# A helical minibinder against a bacterial DUF6036 domain-containing protein

Target sequence: MVYTSFMTFLEKVCEVLNKSRVRYVLVGGYAVALHGAIRGTLDIDIALRWTKHDLVKAEEALQKIGLVSRLPVTALDVFEYRDEYIQNRNLVAWNFYNPADSSELLDVIINFDAKGKRADYKQLSTLSVPVLNIRDLIDMKKASGRPQDLEDIKALEKLK

Starting binder sequence: PPLSKAERERRKAVAKARKKWSKLLAQAKAAFKEGERTGDYKLAKRKIRKNFKKMGGYYDTIMQ

Co-folded model of the target and the binder:
């Protein structure tokens, strides 16, 4: 029997972030799915502790798997000018993409600081991955209030 | 695979917008440094804000 093993893009991201010892937490749709809700999800959202070191470390790790910032900005630019980015475009995310594979997209959420937020570790294949706890995830989704967020809150409330 | 005419034009527009973004960002950084040197933080902050507003005009093009 021929066995073929594939790493999903999410698995590649979490592996490189774990190996690089980046202090990240999964948020957004994958966080909901990993808590046990049934959800179709396409985009990877992560949050970081908001320090220069953490942003640089995440940028370097993501570059190892071919991801680059879509805006021509560095981690230091994002850190230094966070408020200007948020104020002038309602930017909530620092987007990374793979120039060689347009399906590989990742957002670093910039209007949320993961410092002091508890992560629940979930199993993803052979990886242990940090997922924002249900209470804080519900709070984030209440703040945004989109129809999908309301459905996610409903599902997350059942999982408490 | 060969790029379509539409994709070539899109990439050209994105590259142009990225260049303008980078230039405006460099100008904002220069304004910040000037404010540190002169102590005129109010003027520096105004220049930085003005440039970031202009950068917002290229955002949608870059992100397409």
């Amino acid at each position: 029997m021929v066995y073929t093993s594939f790493m999903t893009f999410l698995e590649k991201v979490c592996e490189v972030l774990n190996k690089s010892r980046v202090r990240y937490v999964l948020v957004g749709g994958y966080a909901v799915a990993l808590h046990g809700a049934i959800r179709g999800t396409l985009d990877i959202d992560i949050a970081l502790r908001w320090t220069k070191h953490d942003l640089v470390k995440a940028e370097e790790a993501l570059q190892k798997i071919g991801l680059v910032s879509r805006l021509p900005v560095t981690a230091l630019d994002v850190f230094e000018y966070r408020d200007e980015y948020i104020q002038n475009r309602n930017l909530v995310a620092w987007n990374f993409y793979n120039p060689a594979d347009s399906s590989e997209l990742l957002d670093v959420i910039i209007n949320f600081d993961a410092k002091g937020k508890r992560a629940d570790y979930k199993q993803l294949s052979t990886l242990s991955v940090p997922v924002l706890n249900i209470r804080d995830l519900i709070d984030m989704k209440k703040a945004s209030g989109r129809p999908q967020d309301l459905e996610d809150i409903k599902a997350l409330e059942k999982l408490k | 695979p060969p790029l379509s005419k539409a994709e070539r034009e899109r990439r050209k527009a994105v590259a142009k917008a990225r260049k303008k973004w980078s230039k405006l960002l460099a100008q904002a950084k220069a304004a910040f440094k000037e404010g540190e040197r002169t102590g005129d933080y109010k003027l520096a902050k105004r220049k930085i804000r003005k440039n970031f507003k202009k950068m917002g005009g290229y955002y949608d093009t870059i992100m397409q």

The site on the DUF6036 protein combined an exposed hydrophobic loop segment (Leu71, Pro72, Val73), a helix bearing acidic and aromatic side chains (Asp77, Tyr81, Glu84, Tyr85), and a further loop around Arg89. The 64-residue binder laid two helices across it. In what follows, positions numbered 70 or higher belong to the target and lower ones to the binder. All structures and effects on binding were computed estimates, untested by experiment.

## 1. Asp60Ala and Met63Val

In the Asp60Ala/Met63Val mutant, predicted target binding was greatly diminished relative to the starting design. On binder helix 2, Asp60 had formed a salt bridge with target Arg89, while Met63 had rested against Arg70, Leu71 and Asn95. The variant could not be placed reliably on the target. Loss of the charge, of methionine's reach, or of both may have been responsible. The starting design remained the current lead.

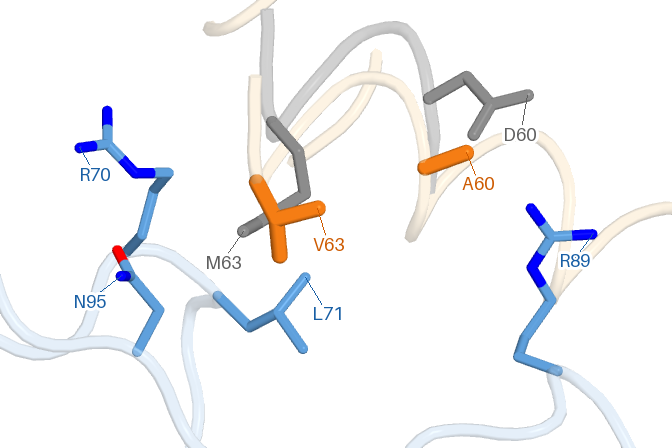
Asp60Ala and Met63Val overlaid on the earlier pose, with old side chains gray, new ones orange, and target Arg70, Leu71, Arg89 and Asn95 blue. The close-ups each come from a single predicted structure, whose polar contacts are dashed; only those that persist from model to model count as bonds in the text.

## 2. Trp21Phe and Gly56Ala

Consider Trp21Phe with Gly56Ala. Relative to the current lead, predicted affinity was raised. On binder helix 1, Phe21 kept tryptophan's contacts with target Leu71, Pro72 and Val73 but no longer reached Tyr85. On helix 2, position 56 exchanged a backbone hydrogen bond to Arg89 for a glancing contact with Asn88. The smaller ring may have fitted better, and alanine may have steadied the helix. Both mutations were carried forward.

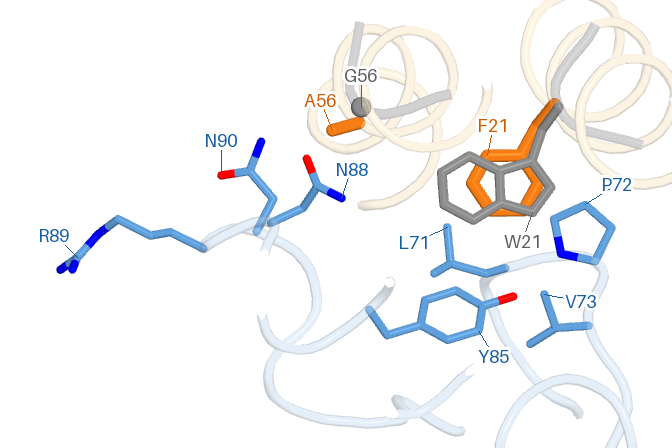
Trp21Phe and Gly56Ala with target Leu71, Pro72, Val73, Tyr85, Asn88 and Arg89.

## 3. Phe21Val and Met63Ala

Following Phe21Val and Met63Ala, the binder was predicted to hold the target far less tightly. Phe21 had covered target Leu71, Pro72 and Val73, and Met63 had touched Arg70 and Asn95. With both shortened, no dependable arrangement of the complex emerged, perhaps because each helix had lost nonpolar surface. The pair was discarded.

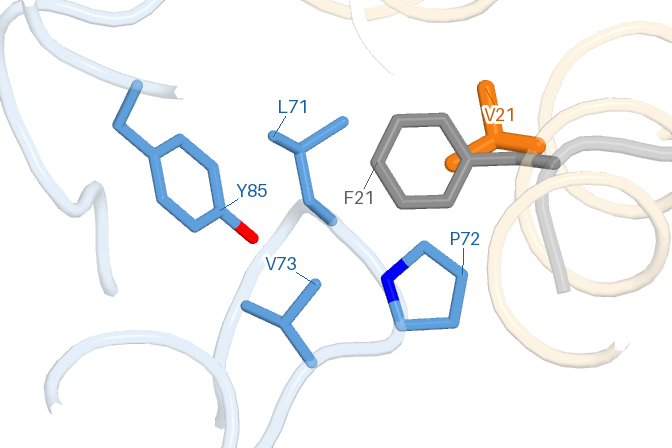
Phe21Val with target Leu71, Pro72, Val73 and Tyr85.

## 4. Phe21Val

Phe21Val alone was expected to weaken binding. Valine retained contact with target Pro72 but lost Leu71 and Val73, apparently being too short to span the loop, and it was not kept. The penalty was milder than in variant 3, suggesting that Met63Ala had added to the damage there.

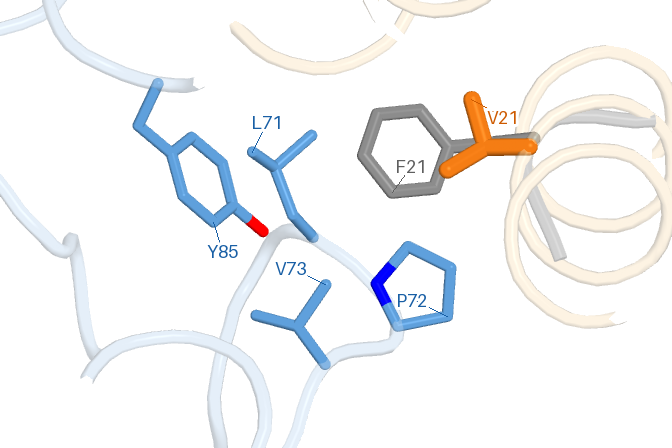
The single Phe21Val mutation beside target Leu71, Pro72, Val73 and Tyr85.

## 5. Tyr59Ala

In the Tyr59Ala mutant, computed target binding was enhanced. Tyr59, on binder helix 2, had leaned on target Leu71 and Leu91. Alanine touched only Leu71, but the neighboring Asp60 gained a hydrogen bond to target Asn90. Removing a bulky ring plausibly let the helix settle against that loop, so a side chain that made contacts may still have been in the way. This variant became the current lead.

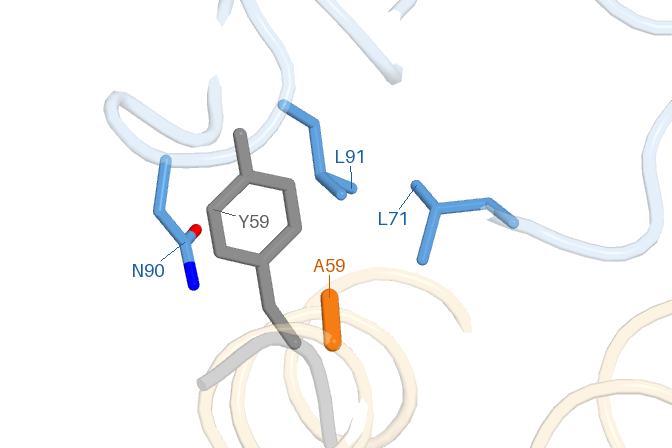
Tyr59Ala with target Leu71, Asn90 and Leu91.

## 6. Phe21Trp

Consider the reversion Phe21Trp. Relative to the current lead, modeled affinity was sharply lowered. Tryptophan kept the contacts with target Leu71, Pro72 and Val73 and regained Tyr85. On helix 2, however, Ala56 lost a backbone hydrogen bond to target Asn90, and Ala59 parted from Leu71. The larger ring seemed to prop that helix away from the surface. Phe21 was retained.

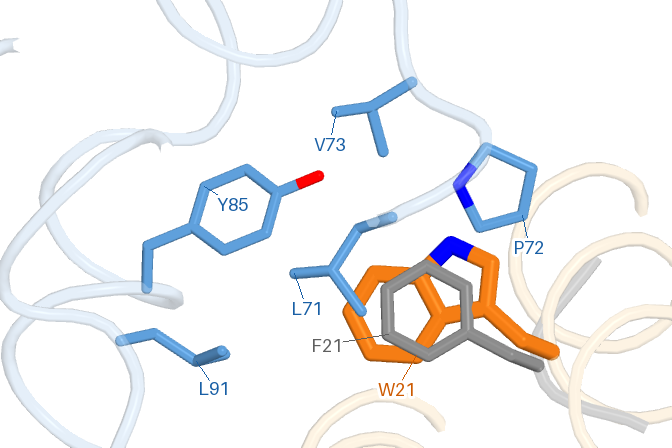
Phe21Trp among target Leu71, Pro72, Val73, Tyr85 and Leu91.

## 7. Phe21Ile and Ala56Tyr

Following Phe21Ile and Ala56Tyr, the binder was predicted to bind much less tightly. Phe21 had spanned the hydrophobic loop, while Ala56 had nestled against target Asn88 and Leu91, its backbone bonded to Asn90. The variant's placement was too uncertain to assign contacts. Isoleucine may have shared valine's limited reach, or tyrosine may have crowded a close approach. Neither was adopted.

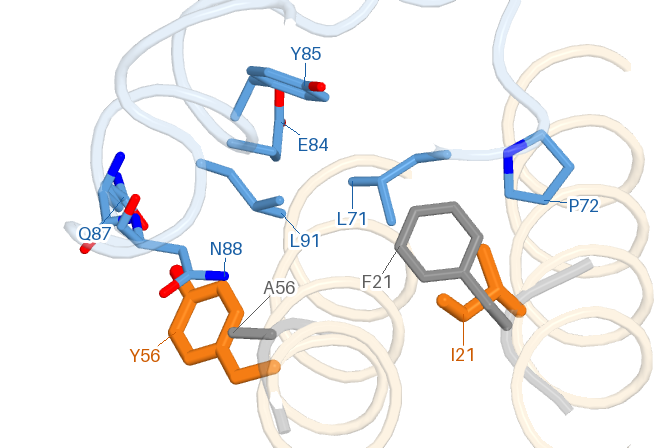
Phe21Ile and Ala56Tyr with target Leu71, Pro72, Tyr85, Asn88 and Leu91.

## 8. Phe52Ser and Lys53Gln

Phe52Ser with Lys53Gln was expected to weaken binding severely. From binder helix 2, Phe52 had contacted target Tyr81, Glu84 and Tyr85, whereas serine reached only Tyr85. Gln53 lost lysine's marginal touch on Asn88. Binder Met55 picked up Tyr85, but Ile48 left Tyr81 and Asp60 lost its bond to Asn90. The missing ring was the likelier cause, although the mutations were not separated. The current lead stood.

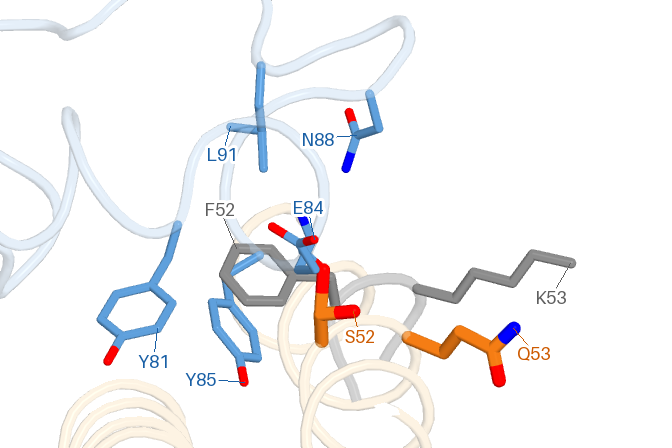
Phe52Ser and Lys53Gln with target Tyr81, Glu84, Tyr85 and Asn88.

## 9. Phe32Lys and Met63Gln

In the Phe32Lys/Met63Gln mutant, predicted target binding was enhanced. On binder helix 1, Phe32 had only grazed target Glu80 and Tyr81; lysine formed a salt bridge with the former and lay against the latter. Gln63 preserved methionine's packing with Arg70 and Leu71, gave up Asn95, and hydrogen-bonded to the Asn90 backbone. Each new side chain thus combined packing with a matched polar tip, and either could explain the gain. Both entered the current lead.

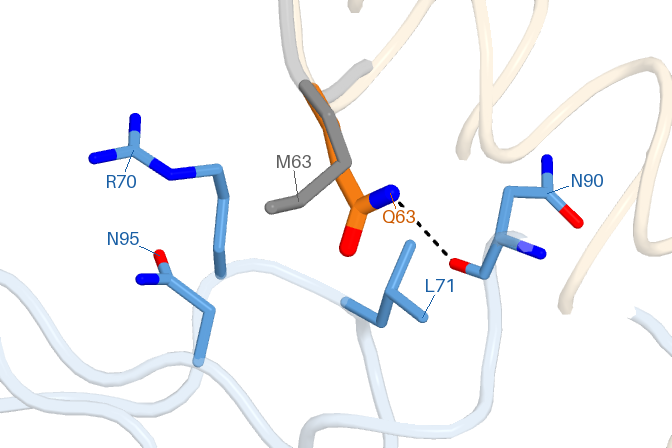
Met63Gln with target Arg70, Leu71, Asn90 and Asn95.

## 10. Ala56Asp

Consider Ala56Asp. Relative to the current lead, computed affinity was essentially unchanged. Aspartate added hydrogen bonds to target Asn90 but relinquished Leu91, which binder Phe21 now touched. Meanwhile, Asp60's hydrogen bond to Asn90 gave way to simple packing. The interactions appeared to have been redistributed without net benefit, and Ala56 stayed.

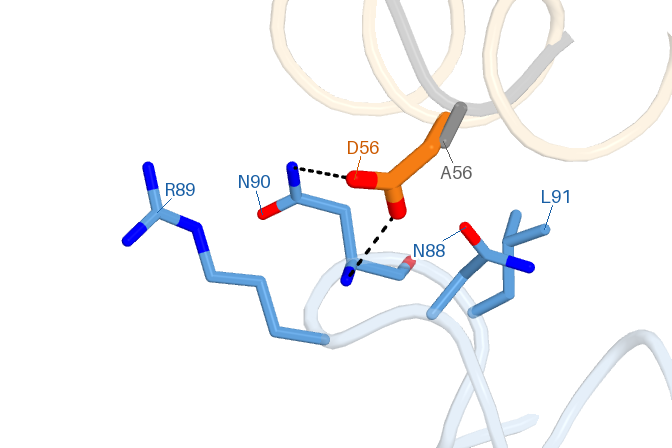
Ala56Asp beside target Asn88, Arg89, Asn90 and Leu91.

## 11. Leu25His and Phe52Asn

Following Leu25His and Phe52Asn, the modeled binder held the target far less tightly. His25, on helix 1, maintained leucine's contacts with target Asp77 and Tyr81 and added a hydrogen bond to Tyr85. Asn52 kept Glu84 and made a backbone hydrogen bond to Asn88 but lost both tyrosines. Binder Ile48 and Ala56 also separated from Tyr81 and Leu91, respectively. The new hydrogen bonds apparently could not replace nonpolar packing, and the variant was dropped.

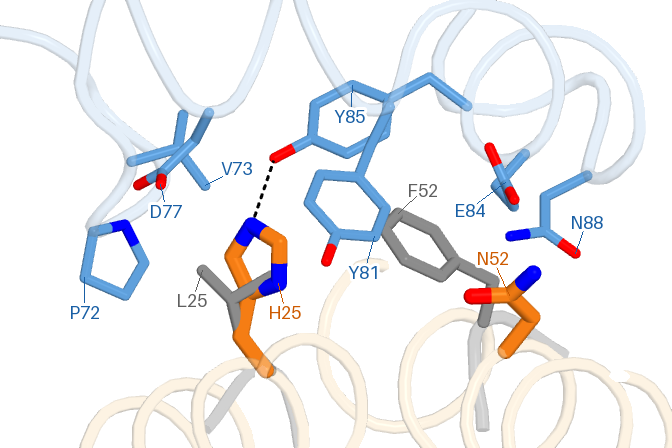
Leu25His and Phe52Asn with target Asp77, Tyr81, Glu84, Tyr85 and Asn88.

## 12. Arg49His

Arg49His was expected to leave binding about as it was. On binder helix 2, arginine had hydrogen-bonded to target Gln87, and histidine bonded to both Gln87 and Glu84. Surface hydrogen bonds compete with water, which may explain why the addition brought no clear advantage. The current lead kept Arg49.

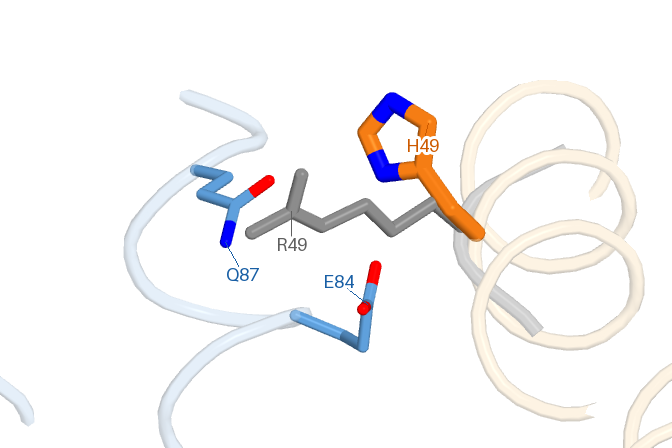
Arg49His with target Glu84 and Gln87.

## 13. Arg18Ala and Arg49His

In the Arg18Ala/Arg49His mutant, predicted target binding was roughly preserved. Arg18, on binder helix 1, had hydrogen-bonded to the backbone of target Arg70 and rested on Pro72, whereas alanine merely brushed Pro72. His49 bonded to Glu84 in place of Gln87. Since Arg49His alone had been neutral, Arg18 probably contributed little despite its contacts. Neither mutation was carried forward.

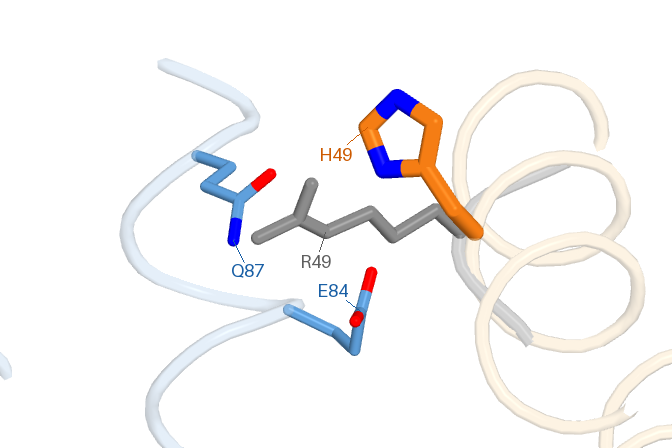
Arg49His in the double mutant, beside target Glu84 and Gln87.

## 14. Arg49His and Phe52Gln

Consider Arg49His with Phe52Gln. Relative to the current lead, predicted affinity was greatly lowered. Gln52 touched target Glu84 but neither Tyr81 nor Tyr85, and His49 found no lasting partner. Binder Ile48 lost Tyr81 and Glu84, and Ala56 lost its backbone bond to Asn90. Given the earlier tolerance of His49, the result pointed to removal of the Phe52 ring, which seemed to support the surrounding contacts as well. The variant was rejected.

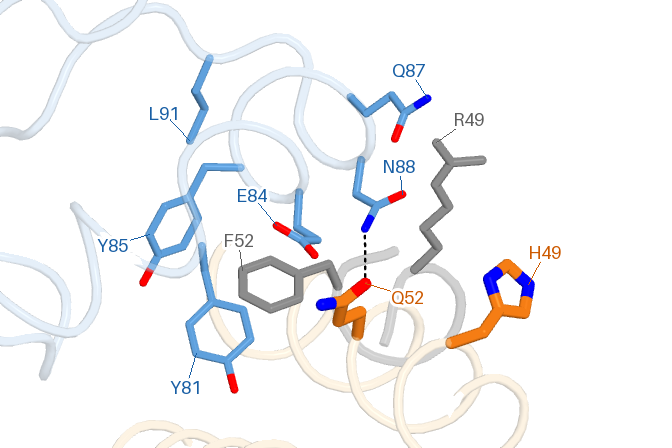
Arg49His and Phe52Gln with target Tyr81, Glu84, Tyr85 and Gln87.

## 15. Lys29Glu

Following Lys29Glu, the binder was computed to bind far less tightly. Lys29, on helix 1, had formed a salt bridge with target Asp77 and lain against Tyr81. Glutamate made no persistent contact. Reversing the charge probably turned attraction into repulsion near target Asp77 and Glu80, and the lysine was retained.

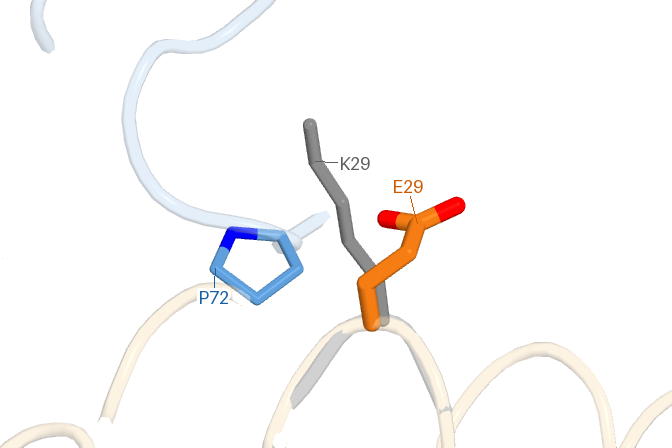
Lys29Glu, with the earlier binder overlaid on the new pose and target Pro72 drawn.

## 16. Ser22Leu

Ser22Leu was expected to leave binding much as it was. On binder helix 1, leucine turned serine's faint contact with target Pro72 into fuller packing, but nearby Leu25 lost touch with target Asp77. The gain and loss may have canceled, and the mutation was not kept.

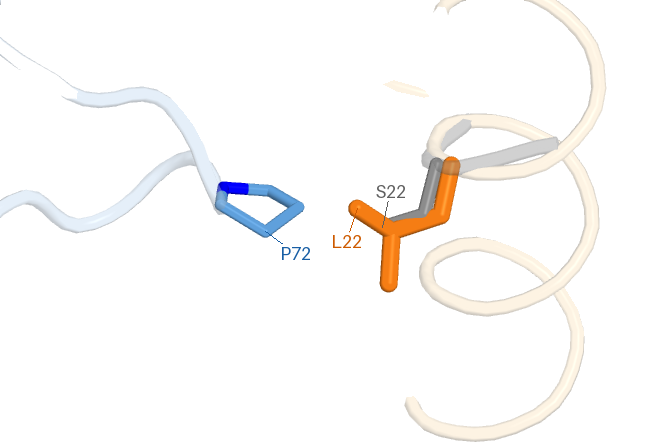
Ser22Leu beside target Pro72.

## 17. Pro2Ala and Ala31Val

In the Pro2Ala/Ala31Val mutant, modeled target binding was essentially preserved. Position 2 lay in the binder's N-terminal loop and position 31 in helix 1. Neither engaged the target consistently before or after mutation, in keeping with the neutral outcome. The current lead was unchanged.

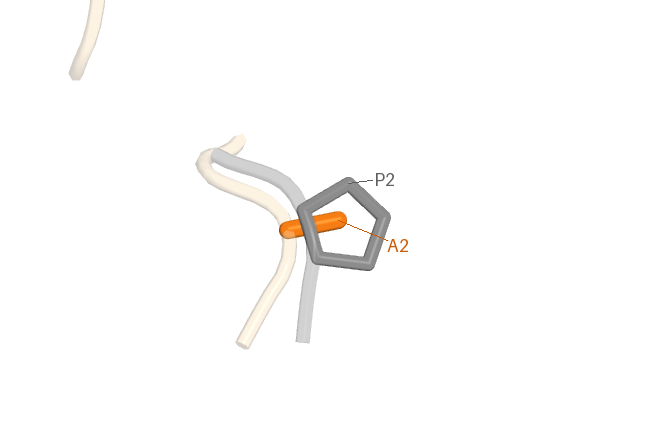
Pro2Ala, with no target residue near enough to be drawn.

## The best design and what the target favors

The best design was variant 9, carrying Trp21Phe, Phe32Lys, Gly56Ala, Tyr59Ala and Met63Gln. It was predicted to bind far better than the starting design, and its interface was modeled with confidence.

Final binder sequence: PPLSKAERERRKAVAKARKKFSKLLAQAKAAKKEGERTGDYKLAKRKIRKNFKKMAGYADTIQQ

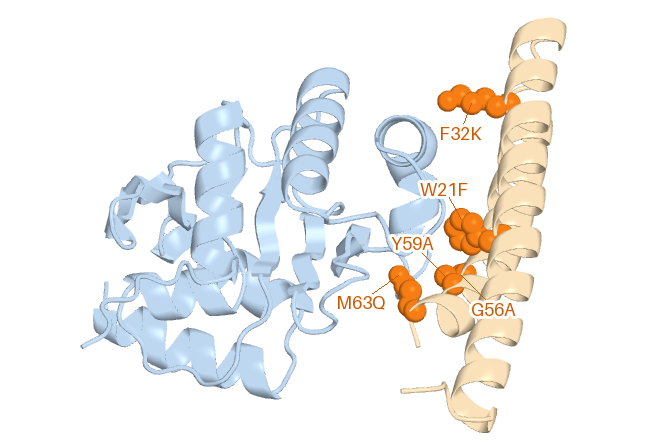
The final complex, with the target pale blue, the binder pale orange, and side chains that differ from the start as orange spheres.

The predictions favored two phenylalanine anchors on the binder: Phe21 on the target's Leu71–Val73 loop, and Phe52 against Tyr81, Glu84 and Tyr85, with Leu25 and Ile48 packing alongside. They also favored positive charge facing the target's acidic helix. That evidence was clearest for Lys29 opposite Asp77, since Lys32 opposite Glu80 was tested only together with Gln63. Along helix 2, the preferred design had alanine at 59 and a compact residue at 56, with the backbone of 56, Asp60 and Gln63 all hydrogen-bonding to target Asn90. Binder positions 18, 22 and 49 tolerated the substitutions tried.

The predictions argued against enlarging Phe21 to tryptophan or shrinking it to valine, placing a polar side chain at 52 or an acid at 29, keeping a bulky ring at 59, and probably shortening residue 63. Throughout, they favored well-fitted rings and complementary charge over simply adding hydrogen bonds.